Student: Which surface of the target does this nanobody cover? The target is a cadherin domain of human Cadherin-23: HNQPYSVRIPENTPVGTPIFIVNATDPDLGAGGSVLYSFQPPSQFFAIDSARGIVTVIRELDYETTQAYQLTVNATDQDKTRPLSTLANLAIIITDVQDMDPIF

The starting nanobody is: QVQLVESGGGLVQPGGSLRLSCAASGSTFGLLLMGWYRQAPGEQRESVASMMIYGHAKYADSVKGRFTISRDNAKNTVALQMNSLKPEDTAVYYCHAERYVRGREDEYWGQGTQVTVSS

A model of the two together, with the target as the first chain:
Amino acid sequence: HNQPYSVRIPENTPVGTPIFIVNATDPDLGAGGSVLYSFQPPSQFFAIDSARGIVTVIRELDYETTQAYQLTVNATDQDKTRPLSTLANLAIIITDVQDMDPIF
Amino acid sequence: QVQLVESGGGLVQPGGSLRLSCAASGSTFGLLLMGWYRQAPGEQRESVASMMIYGHAKYADSVKGRFTISRDNAKNTVALQMNSLKPEDTAVYYCHAERYVRGREDEYWGQGTQVTVSS
């Protein structure tokens, strides 16, 4: 079941912040036992934990540069006989925040 | 370490409402999931509702349409609005949080607050 998923995060979300769990919103992607998650292709701004499907910010975000990311999550079932892969789309929408005035 | 403190439990008649609140303090960066579990006497603890930091709530089937979870990330609080309460909702309600930082997973529980629904 290939459902597009969306999450909206502010541009000032710090690097290291976990923002989303793939299998918590789509049981088809996490219903089976050993599933490995990846982004295909890899993202320079977000990483996904292969075991848990936790998506984390890995690079500073800037609304003025990029307002949205379209990522493809690969979920591969580790069944040894016939490994099966499922692809899902994840949209990460960056929301604008007003800059604070500079402090001297 | 994260400390979770619940409030808002009590005694209410069937059909009534209560609002539970939970505040997280301490090392709160990375609290991806916050939510509520409950445990009635002689029963296993069960998930009631949970919410990811940027939306995406989940509910137990038995409470859908009656309970609403909400979260204030600036205050690190999660709340459970419980409407149309039934005697079977009687339980100790526990705040629950999961923290994910640098590949580490930590789980935290509150002390629980009693909710009693009886005529």
């Amino acid at each position: 079941h290939n459902q597009p998923y969306s999450v909206r995060i502010p541009e000032n979300t710090p690097v290291g912040t976990p923002i989303f769990i793939v299998n918590a919103t789509d049981p088809d992607l996490g219903a089976g036992g050993s599933v490995l998650y990846s982004f295909q292709p890899p993202s320079q701004f977000f990483a996904i934990d292969s075991a848990r499907g936790i998506v984390t910010v890995i690079r500073e975000l800037d609304y003025e540069t990029t307002q949205a990311y379209q990522l493809t999550v690969n979920a591969t079932d580790q069944d040894k006989t016939r490994p099966l892969s499922t692809l899902a789309n994840l949209a990460i929408i960056i929301t604008d925040v007003q800059d604070m005035d500079p402090i001297f | 370490q994260v400390q979770l403190v619940e409030s808002g439990g009590g005694l209410v008649q069937p059909g009534g409402s209560l609002r539970l609140s939970c505040a997280a303090s301490g090392s709160t960066f990375g609290l991806l999931l916050m939510g509520w579990y409950r445990q009635a006497p002689g029963e296993q603890r069960e998930s009631v509702a949970s919410m990811m930091i940027y939306g995406h709530a989940k509910y137990a089937d038995s409470v859908k349409g009656r309970f609403t979870i909400s979260r204030d990330n600036a205050k690190n609080t999660v709340a459970l609005q419980m409407n149309s309460l039934k005697p079977e909702d009687t339980a100790v309600y526990y705040c629950h949080a999961e923290r994910y930082v640098r590949g580490r997973e930590d789980e935290y529980w509150g002390q629980g607050t009693q909710v009693t629904v009886s005529s």

Tutor: It covers a largely nonpolar patch centred on the target's Pro18, Ile19, Phe20 and Ile21. The strand from Ser6 to Pro10 runs along one side, with Arg52 and Ile54 on the other. CDR1 sits over the centre, CDR2 extends toward that strand, and CDR3 reaches Arg52. Numbering is sequential along each chain, with no antibody scheme. All structures and binding effects here are computed, not measured in a laboratory.

Student: What does Y100F do in CDR3?

Tutor: It is predicted to be harmless, with no gain either. The binder's Tyr100 rests against the target's Pro18 and Ile54, and phenylalanine keeps both contacts. The ring appears to do the work at this stage, so the hydroxyl is dispensable. The starting design remains the parent, the design on which the next mutant is built.

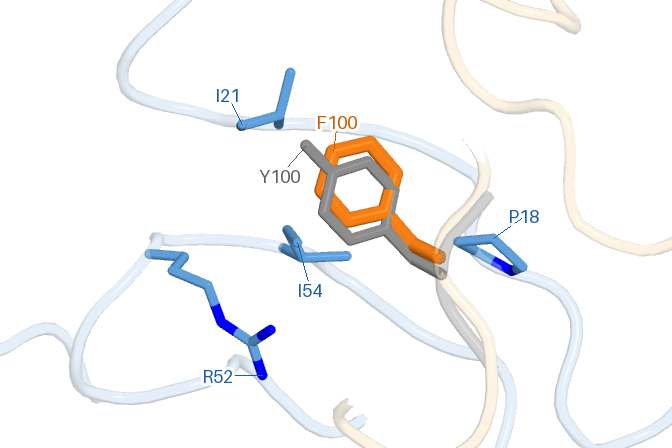
Y100F near the target's Pro18, Ile21, Arg52 and Ile54, with the old side chain gray, the new one orange and target residues blue. Here and below, any dashes link polar atoms that lie close in one sampled model; only those that persist from model to model count as bonds in the text.

Student: And L32E, in CDR1?

Tutor: This mutant is far less likely to bind, by the model. The binder's Leu32 lies in the middle of the patch, touching the target's Pro18, Ile19, Phe20, Ile21 and Ile54. With glutamate, no convincing complex emerges. Burying a carboxylate among nonpolar groups strips away its water without supplying a partner, which probably explains the result. Leucine stays.

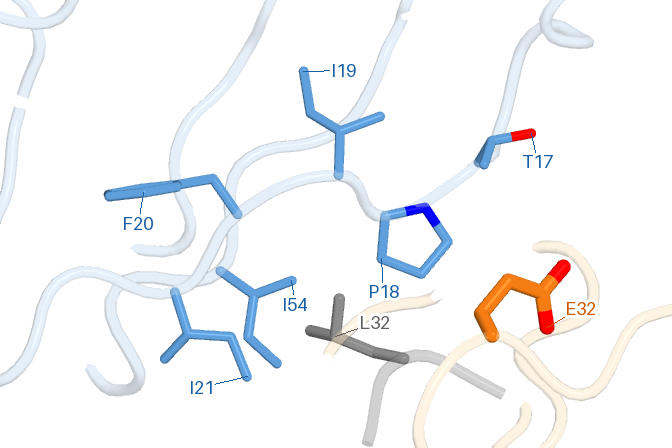
L32E beside the target's Pro18, Ile19, Phe20, Ile21 and Ile54.

Student: What about E105D?

Tutor: Predicted binding is stronger. The binder's Glu105, in CDR3, lies against the target's Arg52 and forms a salt bridge with it, and aspartate does the same. The contacts therefore don't explain the gain, although a shorter acid might lose less freedom of movement on pairing. This mutant becomes the parent.

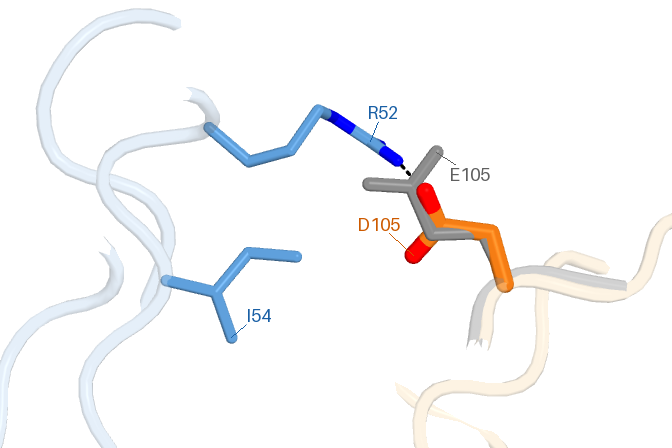
E105D with the target's Arg52 and Ile54.

Student: How does L32I fare?

Tutor: It is predicted to bind more tightly, and it is carried forward alongside Asp105. Isoleucine keeps leucine's contacts with the target's Pro18 through Ile21 but gives up the one with Ile54, so the gain doesn't come from touching more residues. It is similarly hydrophobic and branches closer to the backbone, a shape that may fit this stretch better.

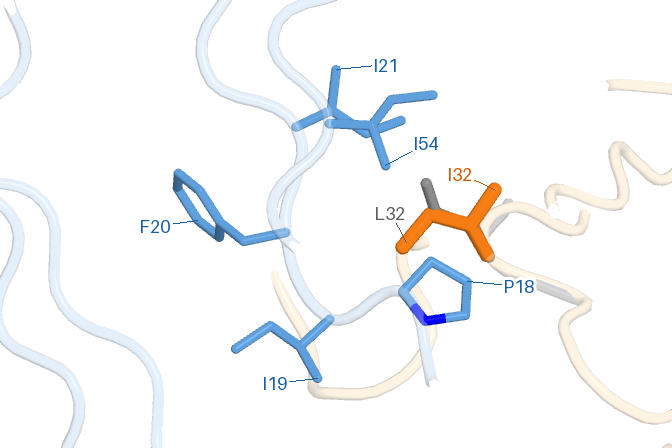
L32I against the target's Pro18, Ile19, Phe20, Ile21 and Ile54.

Student: What happens with M52Q in CDR2?

Tutor: Predicted binding is essentially unchanged. The binder's Met52 leans on the target's Phe20 and Ile21. Glutamine loses Phe20, keeps Ile21 and adds a hydrogen bond to the Ile21 backbone. The two side chains have similar reach, and the polar bond plausibly offsets the lost nonpolar contact. The parent keeps methionine.

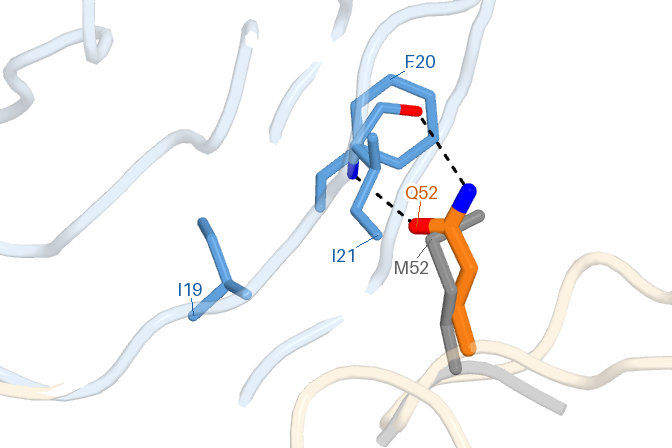
M52Q next to the target's Ile19, Phe20 and Ile21.

Student: And Y100W?

Tutor: The substitution is predicted to be neither helpful nor harmful. In the current parent, Tyr100 touches the target's Pro18, Asp49, Ile54 and Thr56, and hydrogen-bonds to Asp49. Tryptophan gives up that bond and Thr56 but reaches the target's Arg52. Nearby, the binder's Glu98 gains a salt bridge to Arg52, while its Asp105 no longer packs against that arginine. These exchanges seem to cancel, and tyrosine is retained.

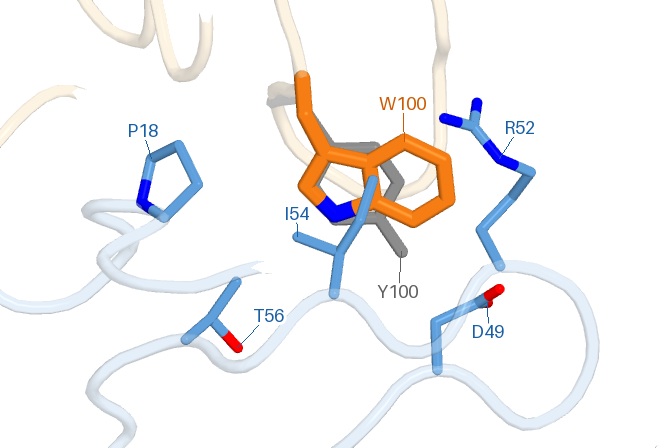
Y100W among the target's Pro18, Asp49, Arg52, Ile54 and Thr56.

Student: What is the effect of H56I?

Tutor: It gives a poorer predicted binder. The binder's His56, in CDR2, hydrogen-bonds to the backbone of the target's Ser6 and nestles against Val7 and Phe20. Isoleucine only grazes Ser6, Phe20 and Thr25. It has no polar atom to offer the strand's backbone and no flat ring, and either loss could matter. Histidine stays.

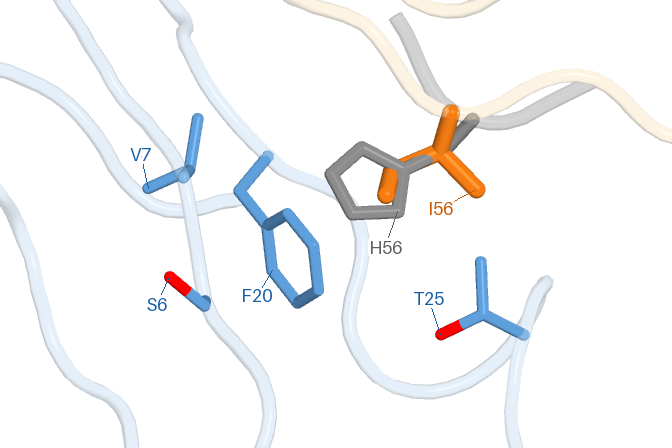
H56I near the target's Ser6, Val7, Phe20 and Thr25.

Student: What about K58R?

Tutor: The mutant is about as likely to bind as the parent, by the model. The binder's Lys58, also in CDR2, now only brushes the target's Ala24. Arginine settles against that residue and hydrogen-bonds to its backbone. At the rim of the site, such a bond may be worth little more than the bond to water it replaces. The substitution is not adopted.

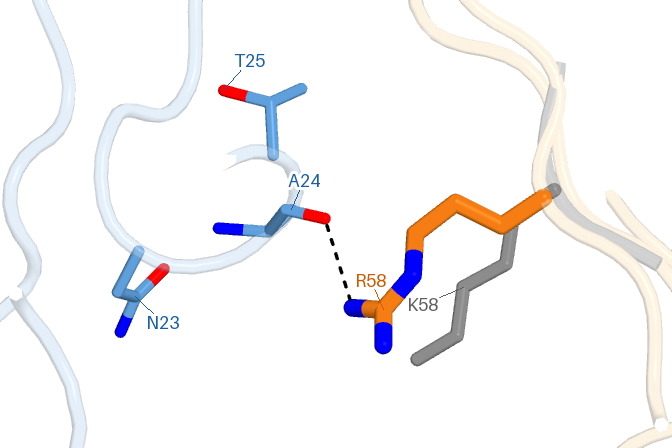
R58 and the lysine it replaces in K58R, beside the target's Asn23, Ala24 and Thr25.

Student: And G30M, in CDR1?

Tutor: It is predicted to be very harmful. The binder's Gly30 makes only glancing contact with the target's Pro18, yet with methionine the model finds no reliable way to dock the nanobody. There may be no room for a side chain here, or the loop may need a backbone shape that glycine adopts easily. The parent is unchanged.

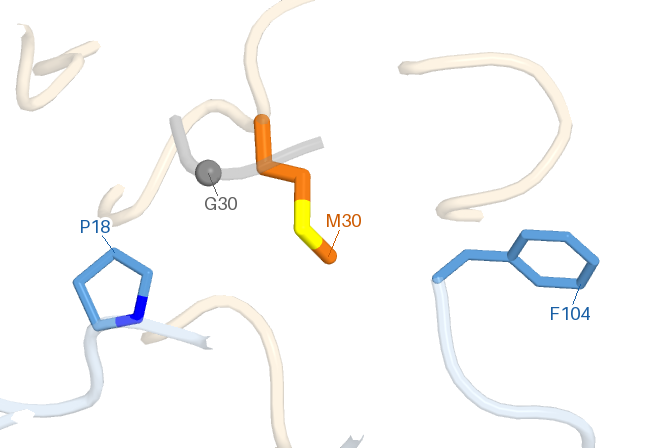
G30M with the target's Pro18 and Phe104.

Student: What does E98R do?

Tutor: It makes a better predicted binder and becomes the new parent. The binder's Glu98, in CDR3, has no consistent contact with the target. Arginine puts a positive charge close to the target's Arg52, which would ordinarily be unfavorable. However, the binder's Tyr100 now also packs against Arg52. A small rearrangement of CDR3 may outweigh the repulsion, but the contacts don't settle the cause.

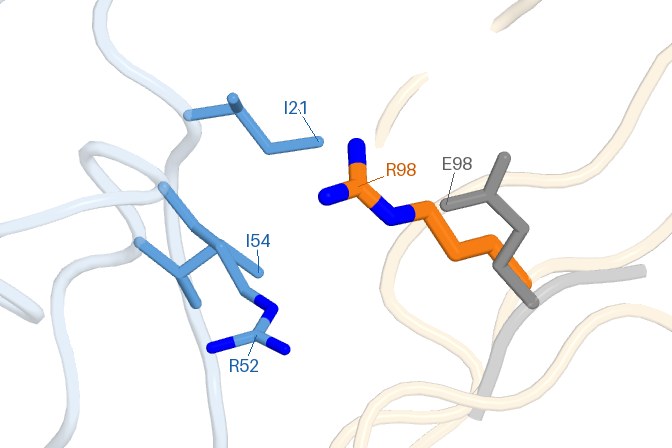
E98R near the target's Ile21, Arg52 and Ile54.

Student: How about G103E?

Tutor: It is predicted to be harmless but no help. The binder's Gly103, in CDR3, scarcely reaches the target's Arg52, and the same holds for glutamate. No salt bridge forms, so the acid presumably stays out in solvent. Glycine is kept.

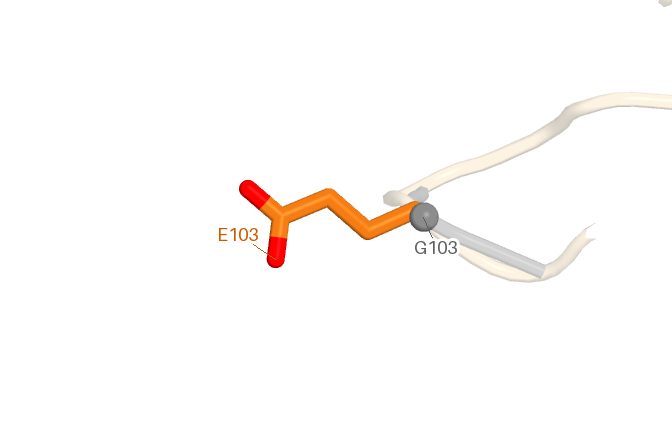
G103E, with no target residue close enough to be drawn.

Student: What happens with I32E?

Tutor: Predicted binding is much weaker. The binder's Ile32 covers the target's Pro18 through Ile21, and glutamate again leaves the model without a credible bound arrangement. The improvements in CDR3 don't rescue it, which supports the idea that the centre of the patch needs a nonpolar partner. Isoleucine remains.

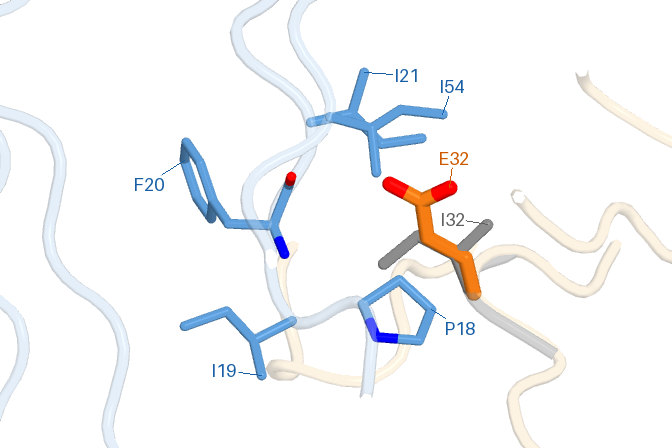
I32E laid onto the parent's pose, with the target's Pro18, Ile19, Phe20, Ile21 and Ile54.

Student: And G30S?

Tutor: This mutant is a far poorer predicted binder and is dropped. Serine makes fuller contact with the target's Pro18 than glycine does, but the binder's neighboring Phe29 loses its hold on the target's Pro14, Gly16 and Thr17. Since both a small polar residue and a long nonpolar one fare badly, glycine probably lets CDR1 take the shape that seats Phe29.

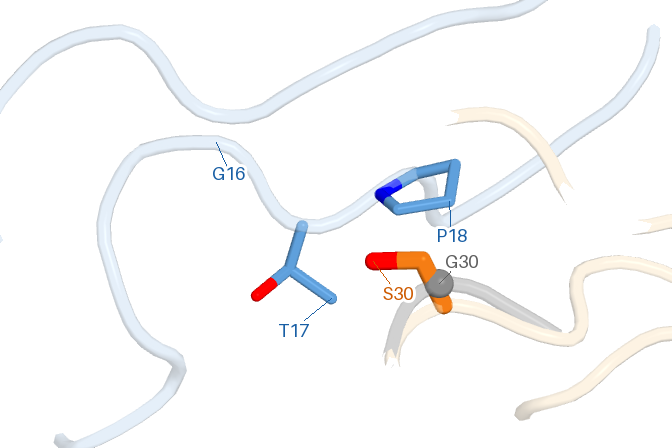
G30S beside the target's Gly16, Thr17 and Pro18.

Student: What about Y54V in CDR2?

Tutor: It is predicted to bind more weakly. The binder's Tyr54 spans the target's Ile9, Pro10 and Ile19. Valine keeps Ile19 and picks up Val7, but loses Ile9 and Pro10. The binder's His56 also comes away from the target's Val7, and its Tyr100 from the target's Thr56. Valine is nonpolar but seems too small to replace the ring, so tyrosine stays.

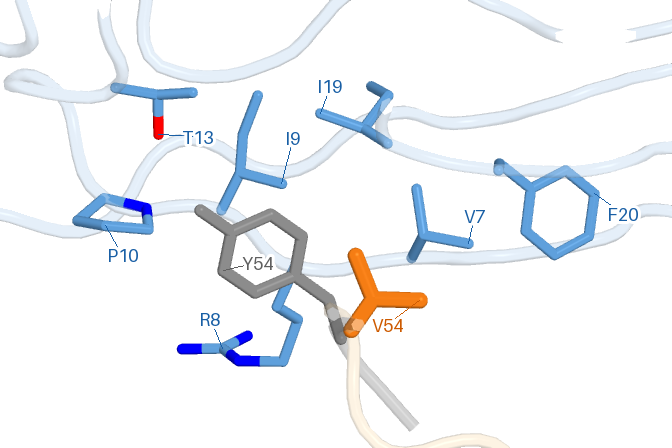
Y54V with the target's Val7, Ile9, Pro10, Ile19 and Phe20.

Student: How does M52V compare with the parent?

Tutor: It is less likely to bind, by the model, and is set aside. Valine retains the binder's contact with the target's Ile21 but loses Phe20. The binder's His56 also loses its hydrogen bond to Ser6 and its contacts with Val7 and Phe20. Glutamine gives up Phe20 too, without a penalty, so that loss alone is an unlikely explanation. A longer, flexible side chain may be what keeps CDR2 in place.

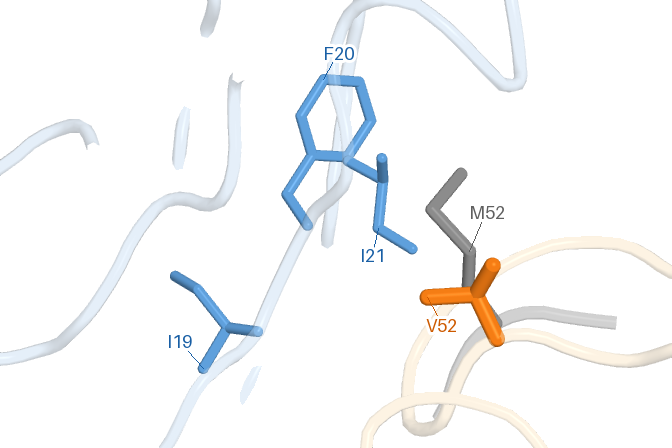
M52V next to the target's Ile19, Phe20 and Ile21.

Student: And Y54D?

Tutor: The substitution is predicted to be severely harmful. The binder's tyrosine ring covers the target's Ile9, Pro10 and Ile19, whereas aspartate yields no dependable complex. It fares worse than valine, plausibly because it both removes the ring and brings a charge to a nonpolar surface. The parent stands.

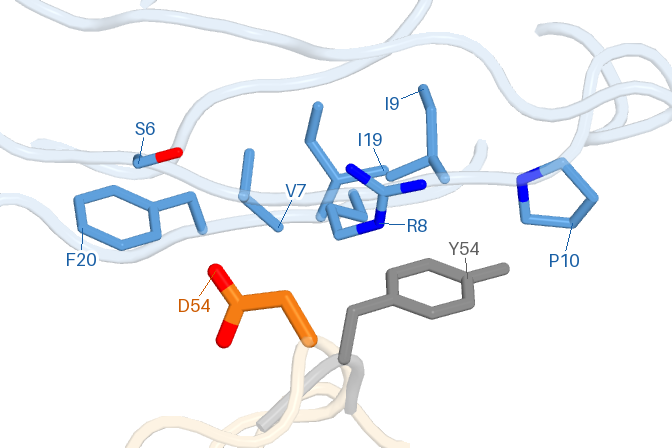
Y54D laid onto the parent's pose, with the target's Val7, Ile9, Pro10, Ile19 and Phe20.

Student: Which design comes out best overall?

Tutor: The one carrying L32I+E98R+E105D, a far better predicted binder than the start, with an interface the model is confident about. Its sequence is: QVQLVESGGGLVQPGGSLRLSCAASGSTFGLILMGWYRQAPGEQRESVASMMIYGHAKYADSVKGRFTISRDNAKNTVALQMNSLKPEDTAVYYCHARRYVRGRDDEYWGQGTQVTVSS

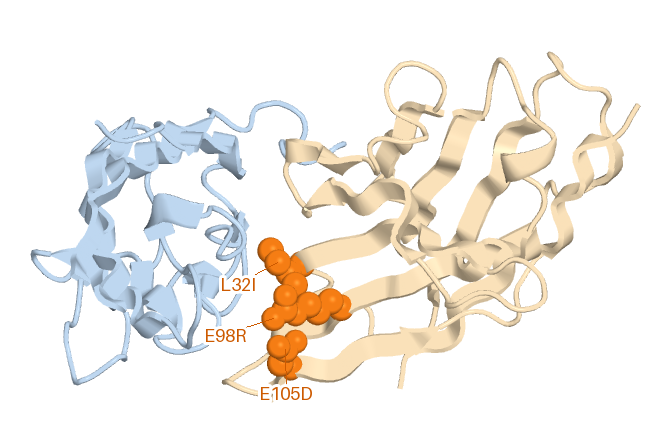
The final complex, with the target pale blue, the binder pale orange and the side chains of L32I+E98R+E105D as orange spheres.

Student: So what does this target want from a binder?

Tutor: The predictions favor nonpolar cover for the target's Pro18 through Ile21, with isoleucine preferred to leucine at binder position 32. They favor glycine at 30, apparently so that the binder's Phe29 can rest on the target's Pro14, Gly16 and Thr17. In CDR2, they favor tyrosine at 54 over the target's Ile9, Pro10 and Ile19, histidine at 56 bonding to the target's Ser6 backbone, and a long side chain such as methionine or glutamine at 52.

In CDR3, they favor aspartate at 105 paired with the target's Arg52, an aromatic ring at 100 and, for less clear reasons, arginine over glutamate at 98. The substitutions tried at 58 and 103 make little predicted difference. What the predictions argue against is an acid at binder position 32 or 54, a side chain at 30, valine at 52 or 54, and isoleucine at 56.